# A nanobody on the helical face of a UPF0102 protein

The starting design was a 122-residue nanobody directed at UPF0102 protein C0593_11305 from a Marinilabiliales bacterium. All structures and binding effects described here were computed with a model, not measured. Residues are numbered sequentially along each chain, without an antibody numbering scheme.

Target sequence: MAKHLETGKQGENIAADYIASKKYKILARNWTAGHLELDIVAKKDNMLIIVEVKTRSGNLEMYNPAIAVNKQKQRQLIRAANRYILAYNINEEVRFDIISVFINGNEHAISHLEDAFYPTL

Starting nanobody: QVQLVESGGGLVQAGGSLRLSCAASGSTSGINSVGWYRQAPGKQRELVAVIYNNGYTIYADSVEGRSTISSDNAKNTVYLQLSSLKPEDTAVYYCNARDASGGYLGGGDQYWGQGTQVTVSS

Predicted complex (target, then binder):
Amino acid sequence: MAKHLETGKQGENIAADYIASKKYKILARNWTAGHLELDIVAKKDNMLIIVEVKTRSGNLEMYNPAIAVNKQKQRQLIRAANRYILAYNINEEVRFDIISVFINGNEHAISHLEDAFYPTL
Amino acid sequence: QVQLVESGGGLVQAGGSLRLSCAASGSTSGINSVGWYRQAPGKQRELVAVIYNNGYTIYADSVEGRSTISSDNAKNTVYLQLSSLKPEDTAVYYCNARDASGGYLGGGDQYWGQGTQVTVSS
Repeated sequence: MAKHLETGKQGENIAADYIASKKYKILARNWTAGHLELDIVAKKDNMLIIVEVKTRSGNLEMYNPAIAVNKQKQRQLIRAANRYILAYNINEEVRFDIISVFINGNEHAISHLEDAFYPTL
Repeated sequence: QVQLVESGGGLVQAGGSLRLSCAASGSTSGINSVGWYRQAPGKQRELVAVIYNNGYTIYADSVEGRSTISSDNAKNTVYLQLSSLKPEDTAVYYCNARDASGGYLGGGDQYWGQGTQVTVSS
């Protein structure tokens, strides 16, 4: 198995454990509909939270946790979230978050950017 | 195949301490993390703590400062030390082991123990 694939999946597990530690209820992980993907779908305070996970590993250099998701990825996430909303008849407000995970040996950093972008349909 | 056996639960007075143990057997070499979860009657299972194979730990806010998760690789055992116990800590405590892809819906190897009861009296 490719090492970087396992590191990415480890980062997703860390992100999921992190938000679970903050009392989010995880509704789905790696949800797909056709080519559309959502890393984590969660609920907190009657709000649907769509979490995109960004993982980095490799060297000992400091990882910058404030990584923005580009506009193309934002559109893909909004389309996927809309599909999830229709499939499960969601009526709650929707929030898009980014969790950045840096993994390098025993070093570890997590950054949770709440409300990272707004849908622009 | 991995088997997990929890022990160390019981009845304890508020303010007391317990050490829970999770002994793993079978094909454990692929395990990336071991976590403790708990479920009180009528509530959803919730994370308590996780330890990863690189030593990183995550603690739920509800137990931060009152718990320590640790591993003894020679014994294939993970411990959860709970202190300053409160009645709201009363639950069945479950051990969970995952490989790097475990925990995903529909994928990965994930294993659960049968649970150990912790009851905290006031």

The nanobody lay along a helix near the target's N-terminus. In CDR2, Val50, Tyr52 and Ile58 covered target Ile14, Asp17 and Tyr18, with Tyr52 hydrogen-bonded to Asp17. Nearby, Tyr56 rested on target strand residues His108 and Ile110, and Asn54 bonded to the backbone of target Gly105.

From CDR3, Arg98 formed a salt bridge with target Asp17, close to the like charge of target Arg29, while Tyr104 met target Lys9 and Glu12. Framework residues Gln44, Leu47 and Asp61 held the helix's far end and target Lys25, with Asp61 pairing with target Lys22. Each mutation below was made in the nanobody.

## 1. Asn32Leu and Arg98His

This mutant ranked far worse than the starting design, and the model could not place it reliably. Asn32, in CDR1, had only grazed target Gln10, whereas Arg98 had paired with target Asp17. Histidine is shorter than arginine and mostly uncharged, so loss of that salt bridge was a plausible cause, although the leucine may have contributed.

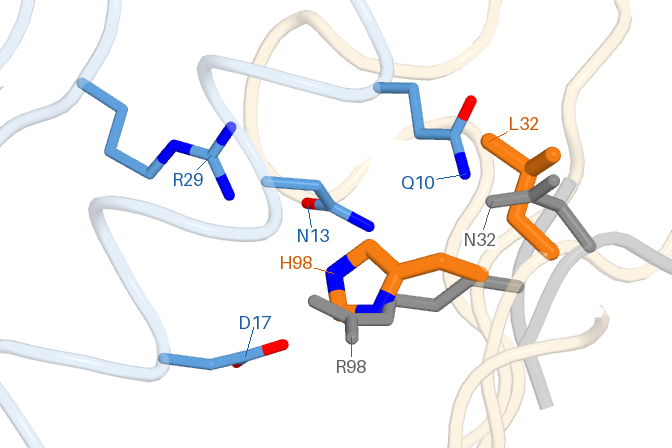
Arg98His and Asn32Leu near target Gln10, Asn13, Asp17 and Arg29, with old side chains in gray, new ones in orange and target residues in blue. Dashes in these pictures mark polar contacts in a single prediction; a bond that most other predictions lack is treated as absent in the text.

## 2. Ala100Val and Gly106Thr

The predicted effect of these CDR3 mutations was positive. Ala100 had just brushed target Glu6; valine nestled against Glu6 and Lys9, and its backbone hydrogen-bonded to target Asn13. Gly106 had lacked a lasting partner, but threonine leaned on target Arg29. Both branched side chains probably filled unused space, and their contributions could not be separated.

Elsewhere, Tyr104 left target Lys9 for Ile26 and made a backbone hydrogen bond to target Arg29, Arg98 no longer sat near that arginine, and Asn54 bonded to target His108. Both mutations were kept in what became the best design so far.

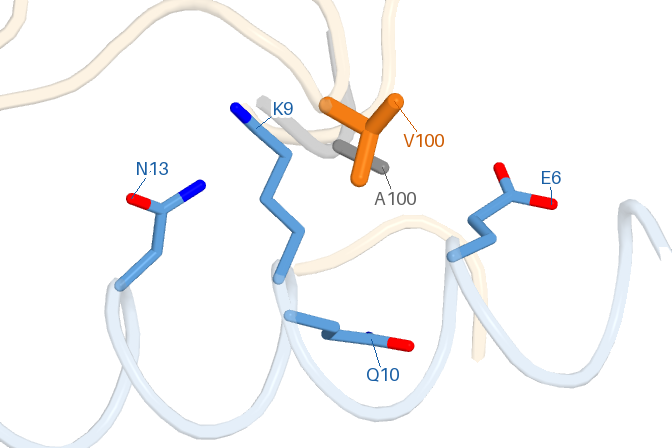
Ala100Val beside target Glu6, Lys9, Gln10 and Asn13.

## 3. Thr28Ile

Thr28Ile was computed to be essentially neutral and was not retained. Neither threonine nor isoleucine at this CDR1 position made persistent contact with the target, so the added hydrophobic surface apparently had nothing to cover.

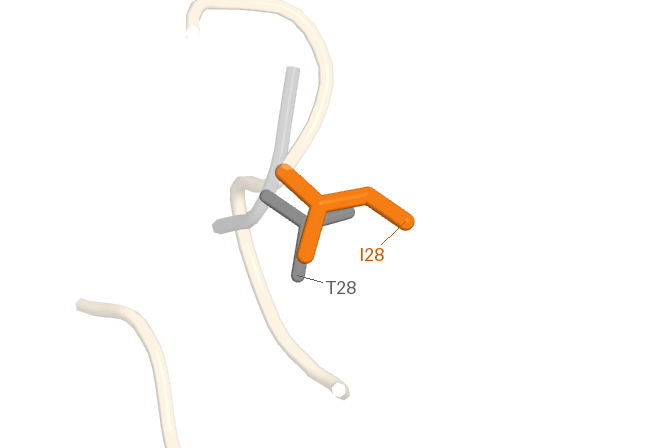
Thr28Ile, with no target residue close enough to be drawn.

## 4. Arg98Val and Gly103Met

The pair was strongly inferior by the score, and its binding mode was uncertain. Valine could offer neither the reach nor the charge that Arg98 had brought to target Asp17. Gly103 had skimmed target Asn13 and Arg29, and methionine there may also have crowded the CDR3 loop.

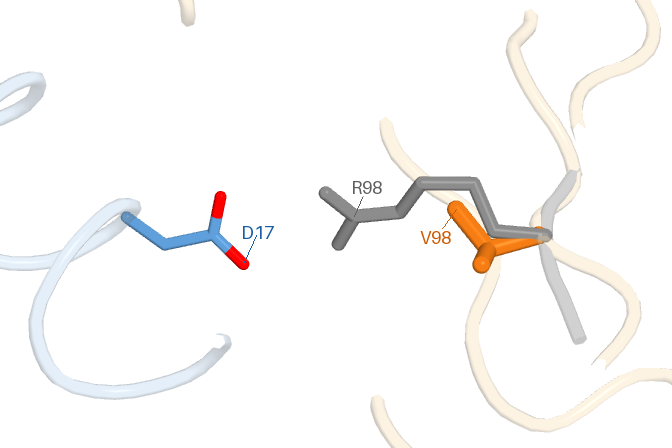
Arg98Val and target Asp17, with the mutant laid onto the earlier design's pose.

## 5. Tyr56Glu and Tyr104Phe

Together these mutations were expected to reduce affinity sharply, and no dependable complex emerged. Tyr56 had covered target Ile14, His108 and Ile110, a largely nonpolar patch where a carboxylate would be costly to bury. Tyr104Phe removed only a hydroxyl from a residue that had used its backbone to bond to target Arg29 while lying against Ile26. The glutamate was therefore the likelier culprit.

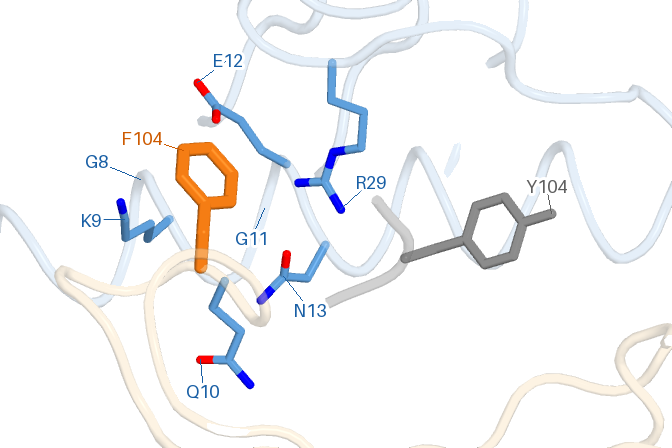
Tyr104Phe near target Lys9, Glu12, Asn13 and Arg29, with the mutant laid onto the earlier design's pose.

## 6. Arg98Asn and Ser101Gln

This combination ranked far below the best design so far, with no trustworthy placement. Ser101, in CDR3, had been only marginally in contact with target Lys9. Asparagine at 98, though polar, could not form a salt bridge with target Asp17. Histidine, valine and asparagine had now each accompanied a large predicted loss, which implicated the missing arginine even though none was tested alone.

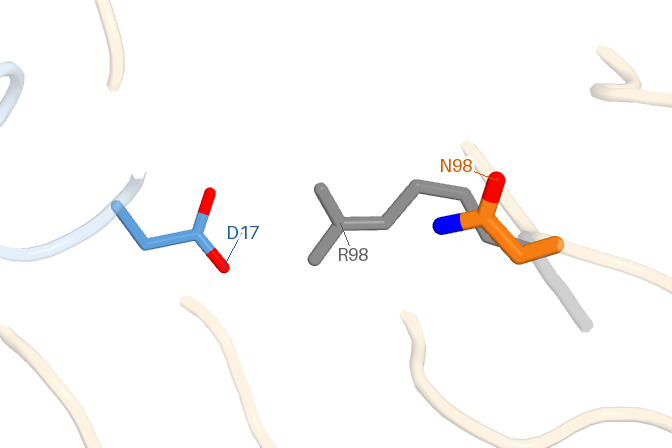
Arg98Asn and target Asp17, with the mutant laid onto the earlier design's pose.

## 7. Val50Tyr and Tyr52Pro

These CDR2 mutations were computed to be highly unfavorable, and the nanobody docked in a different way. Val50 had sat against target Asp17, while Tyr52 had bonded to that aspartate and covered target Ile14. In the new arrangement Pro52 had no stable partner, and Tyr50 lay on target Leu86. Proline lacks both the aromatic surface and the hydroxyl, and the larger residue at 50 may not have fitted against the helix.

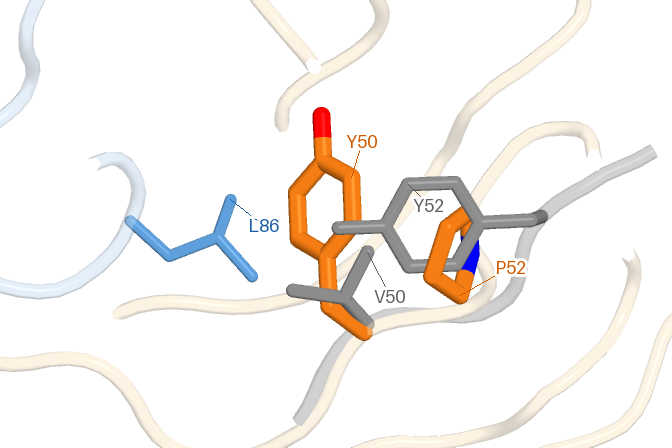
Tyr52Pro and Val50Tyr with target Leu86, the old binder laid onto the new pose.

## 8. Tyr52Asn and Tyr59Asp

The predicted effect was strongly negative, and the model settled on no convincing orientation. Asparagine can donate hydrogen bonds, but it was probably too small to cover target Ile14 and reach Asp17 as Tyr52 had. Tyr59, also in CDR2, had only a faint contact with target Ser21, though replacing it with a charge could have done separate harm.

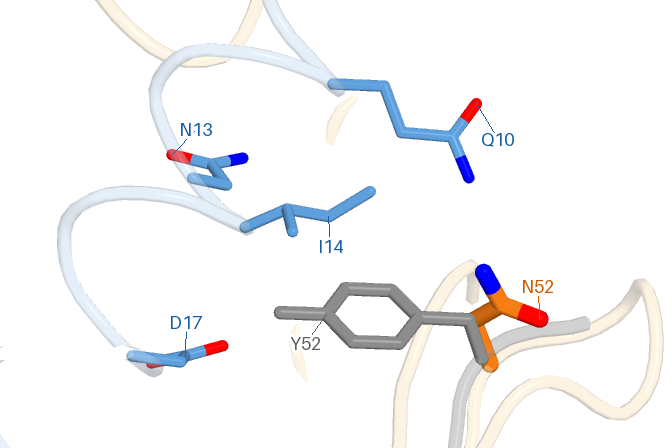
Tyr52Asn near target Gln10, Asn13, Ile14 and Asp17, with the mutant laid onto the earlier design's pose.

## 9. Ile58Val and Tyr104Trp

Here the mutant ranked much worse and could not be positioned with confidence. Ile58 had fitted against target Ile14, Asp17 and Tyr18, and valine, one carbon smaller, may have loosened that fit. Tryptophan required more room than Tyr104 had occupied beside target Ile26 and Arg29. The earlier contacts did not reveal which mutation caused so large a drop.

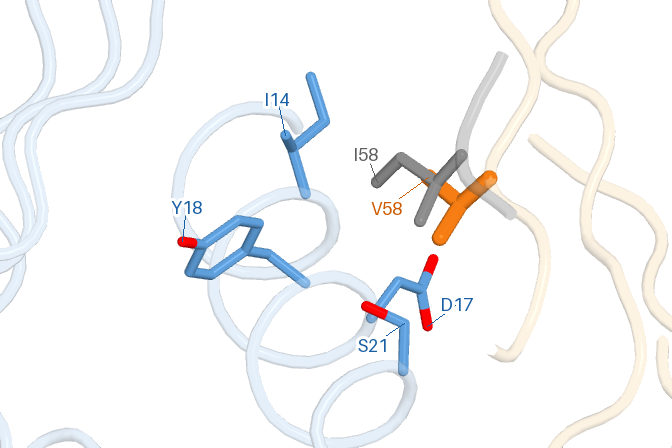
Ile58Val beside target Ile14, Asp17, Tyr18 and Ser21.

## 10. Val100Trp

Tryptophan at 100 was inferior by the score. Where valine had fitted against target Glu6 and Lys9, the indole only grazed Glu6 and Gln10, and the nanobody shifted. The backbone hydrogen bonds from binder positions 100 and 102 to target Asn13 disappeared, as did Tyr104's contacts with target Ile26 and Arg29. This single mutation suggested that the site had room for a compact side chain, while a bulky one displaced CDR3.

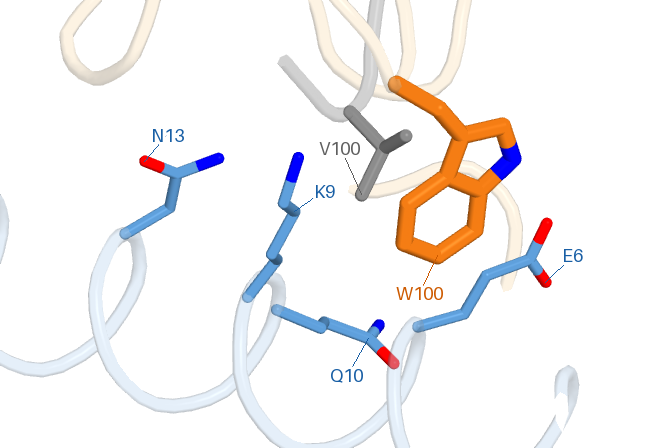
Val100Trp beside target Glu6, Lys9, Gln10 and Asn13.

## 11. Asn54Ser and Ile58Ser

A large reduction in affinity was expected from the two serines, and the modelled complex was unreliable. Asn54 had hydrogen-bonded to target His108, and Ile58 had covered target Ile14, Asp17 and Tyr18. Serine at 58 would leave much of that surface uncovered. As with valine, a smaller residue there accompanied a steep decline, again alongside another mutation.

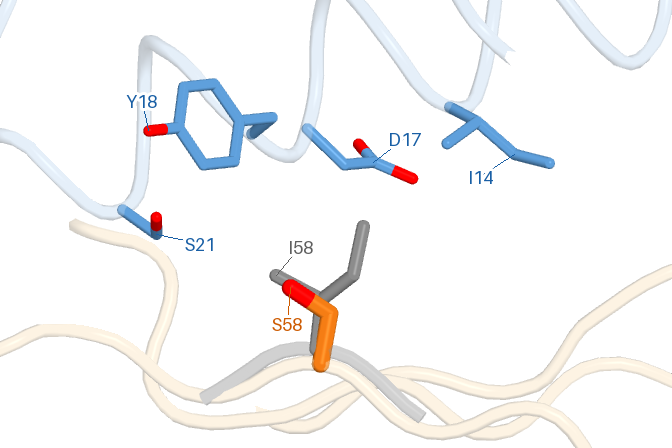
Ile58Ser near target Ile14, Asp17, Tyr18 and Ser21, with the mutant laid onto the earlier design's pose.

## 12. Asn54His and Gly103Leu

The computed effect was markedly unfavorable. His54 gave up asparagine's hydrogen bond to target His108 for glancing contacts with target Gln10, Gly105, Asn106 and His108. Leu103 just reached target Arg29 and Asn30, whereas glycine had skimmed Asn13 and Arg29.

CDR3 also lost the backbone bonds from Gly102 to target Asn13 and from Tyr104 to target Arg29, along with Thr106's contact with that arginine. These losses suggested that the loop needed the small, flexible glycine at 103, consistent with the methionine mutant, though neither mutation was isolated.

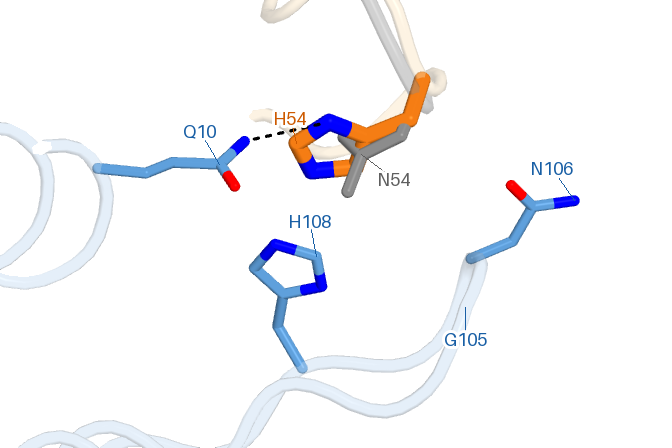
Asn54His near target Gln10, Gly105, Asn106 and His108.

## 13. Tyr56Leu

Tyr56Leu ranked better than the best design so far and was carried forward. Leucine covered the same target residues as tyrosine: Ile14, His108 and Ile110. Around it, Tyr52 gained hydrogen bonds to the backbone of target Asn13 and Ile14, and Ile58 reached target Ile110. Asn54's bond to target His108 was lost, so it was evidently dispensable here.

A smaller nonpolar residue probably let CDR2 settle more closely. Taken with the glutamate mutant, this suggested that the patch favored hydrophobic character and did not require a ring.

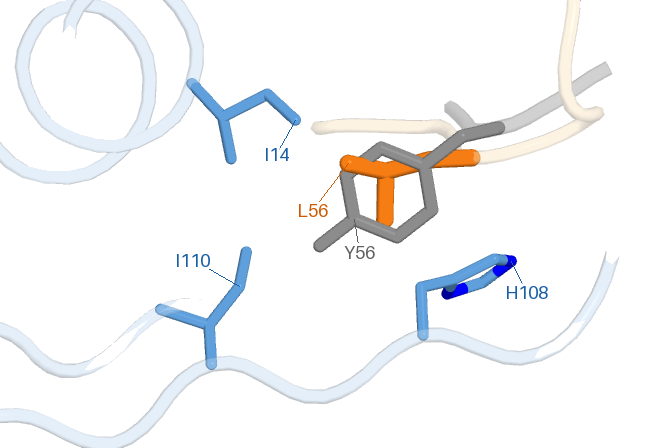
Tyr56Leu against target Ile14, His108 and Ile110.

## 14. Tyr52Ile and Tyr59Trp

This mutant was greatly inferior by the score, and its placement remained unresolved. Tyr52 had by now lain against target Gln10, Asn13 and Ile14, bonding to the helix backbone and to Asp17. Isoleucine preserved hydrophobicity but had no hydroxyl to donate. Tryptophan added bulk at 59, on the fringe near target Ser21. Although each had come with a second mutation, the results for proline, asparagine and isoleucine at 52 together suggested that both ring and hydroxyl mattered.

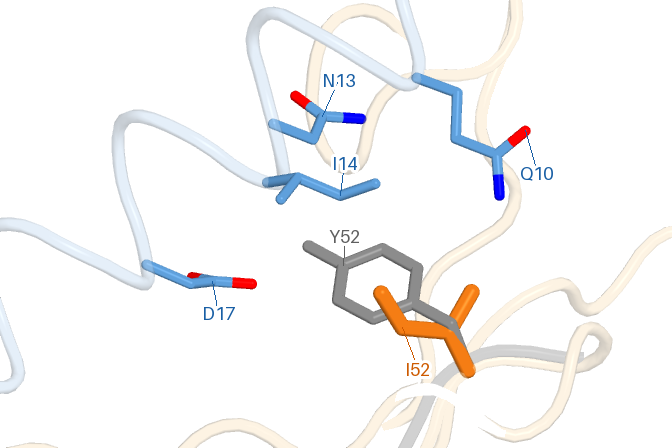
Tyr52Ile near target Gln10, Asn13, Ile14 and Asp17, with the mutant laid onto the earlier design's pose.

## 15. Asn32Asp and Tyr104Lys

These mutations were expected to enhance affinity, and both were kept. Asp32 turned asparagine's slight contact with target Gln10 into a hydrogen bond, a natural role for a carboxylate facing an amide. Lys104 exchanged tyrosine's contacts with target Ile26 and Arg29 for a backbone hydrogen bond to target Lys9.

CDR3 contacts changed more widely. Arg98 lay against target Asn13 and was again near Arg29, and Thr106 bonded to target Asn30. Val100 lost its bond to target Asn13, and Leu105 left target Ile26. Lysine formed no salt bridge, so any benefit from it may have come through loop shape; the gain could not be assigned to either mutation alone.

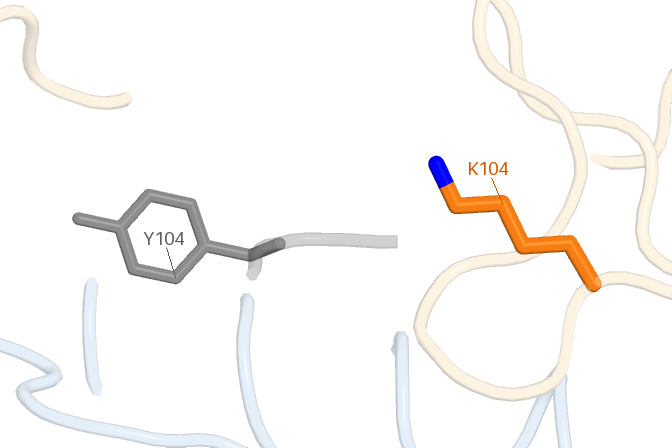
Tyr104Lys, with the old binder laid onto the new pose and no target residue close enough to be drawn.

## The resulting design

The best design overall carried Asn32Asp, Tyr56Leu, Ala100Val, Tyr104Lys and Gly106Thr. It ranked far better than the starting nanobody, and its interface was predicted with confidence.

Final nanobody: QVQLVESGGGLVQAGGSLRLSCAASGSTSGIDSVGWYRQAPGKQRELVAVIYNNGLTIYADSVEGRSTISSDNAKNTVYLQLSSLKPEDTAVYYCNARDVSGGKLTGGDQYWGQGTQVTVSS

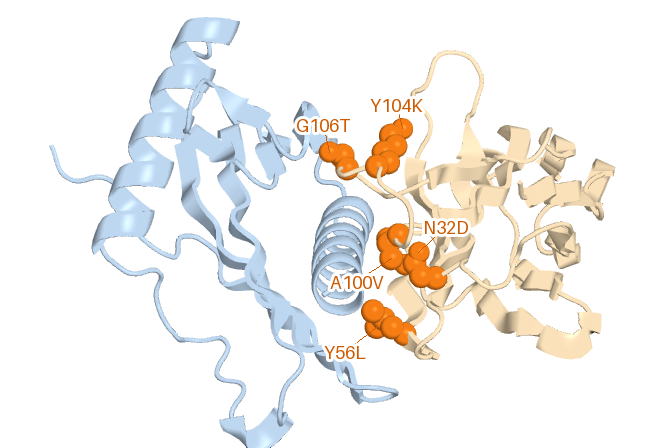
The whole final complex, with the target in pale blue, the binder in pale orange and side chains that differ from the start as orange spheres.

## What the target wants from a binder

The predictions favored an interface centered on target Asp17, engaged by the positive charge of binder Arg98 and the hydroxyl of Tyr52, with Val50 alongside. Next to it, target Ile14, Tyr18, His108 and Ile110 suited medium-sized hydrophobic side chains, supplied by Leu56 and Ile58. Framework Leu47 and Asp61, never varied, held the helix's far end, including the salt bridge to target Lys22.

Toward the helix's start, the model favored compact Val100 against target Glu6 and Lys9, with Asp32 and Asn53 hydrogen-bonding to target Gln10. CDR3 used the backbones of Gly102 and Lys104 to bind target Lys9 and that of Gly107 to bind Asn13, while Thr106 met target Arg29 and Asn30.

The clearest single mutation to avoid was tryptophan at binder position 100. Paired mutations also argued, less directly, against replacing Arg98 or Tyr52, shrinking Ile58, placing a negative charge at 56 or putting a large side chain at 103.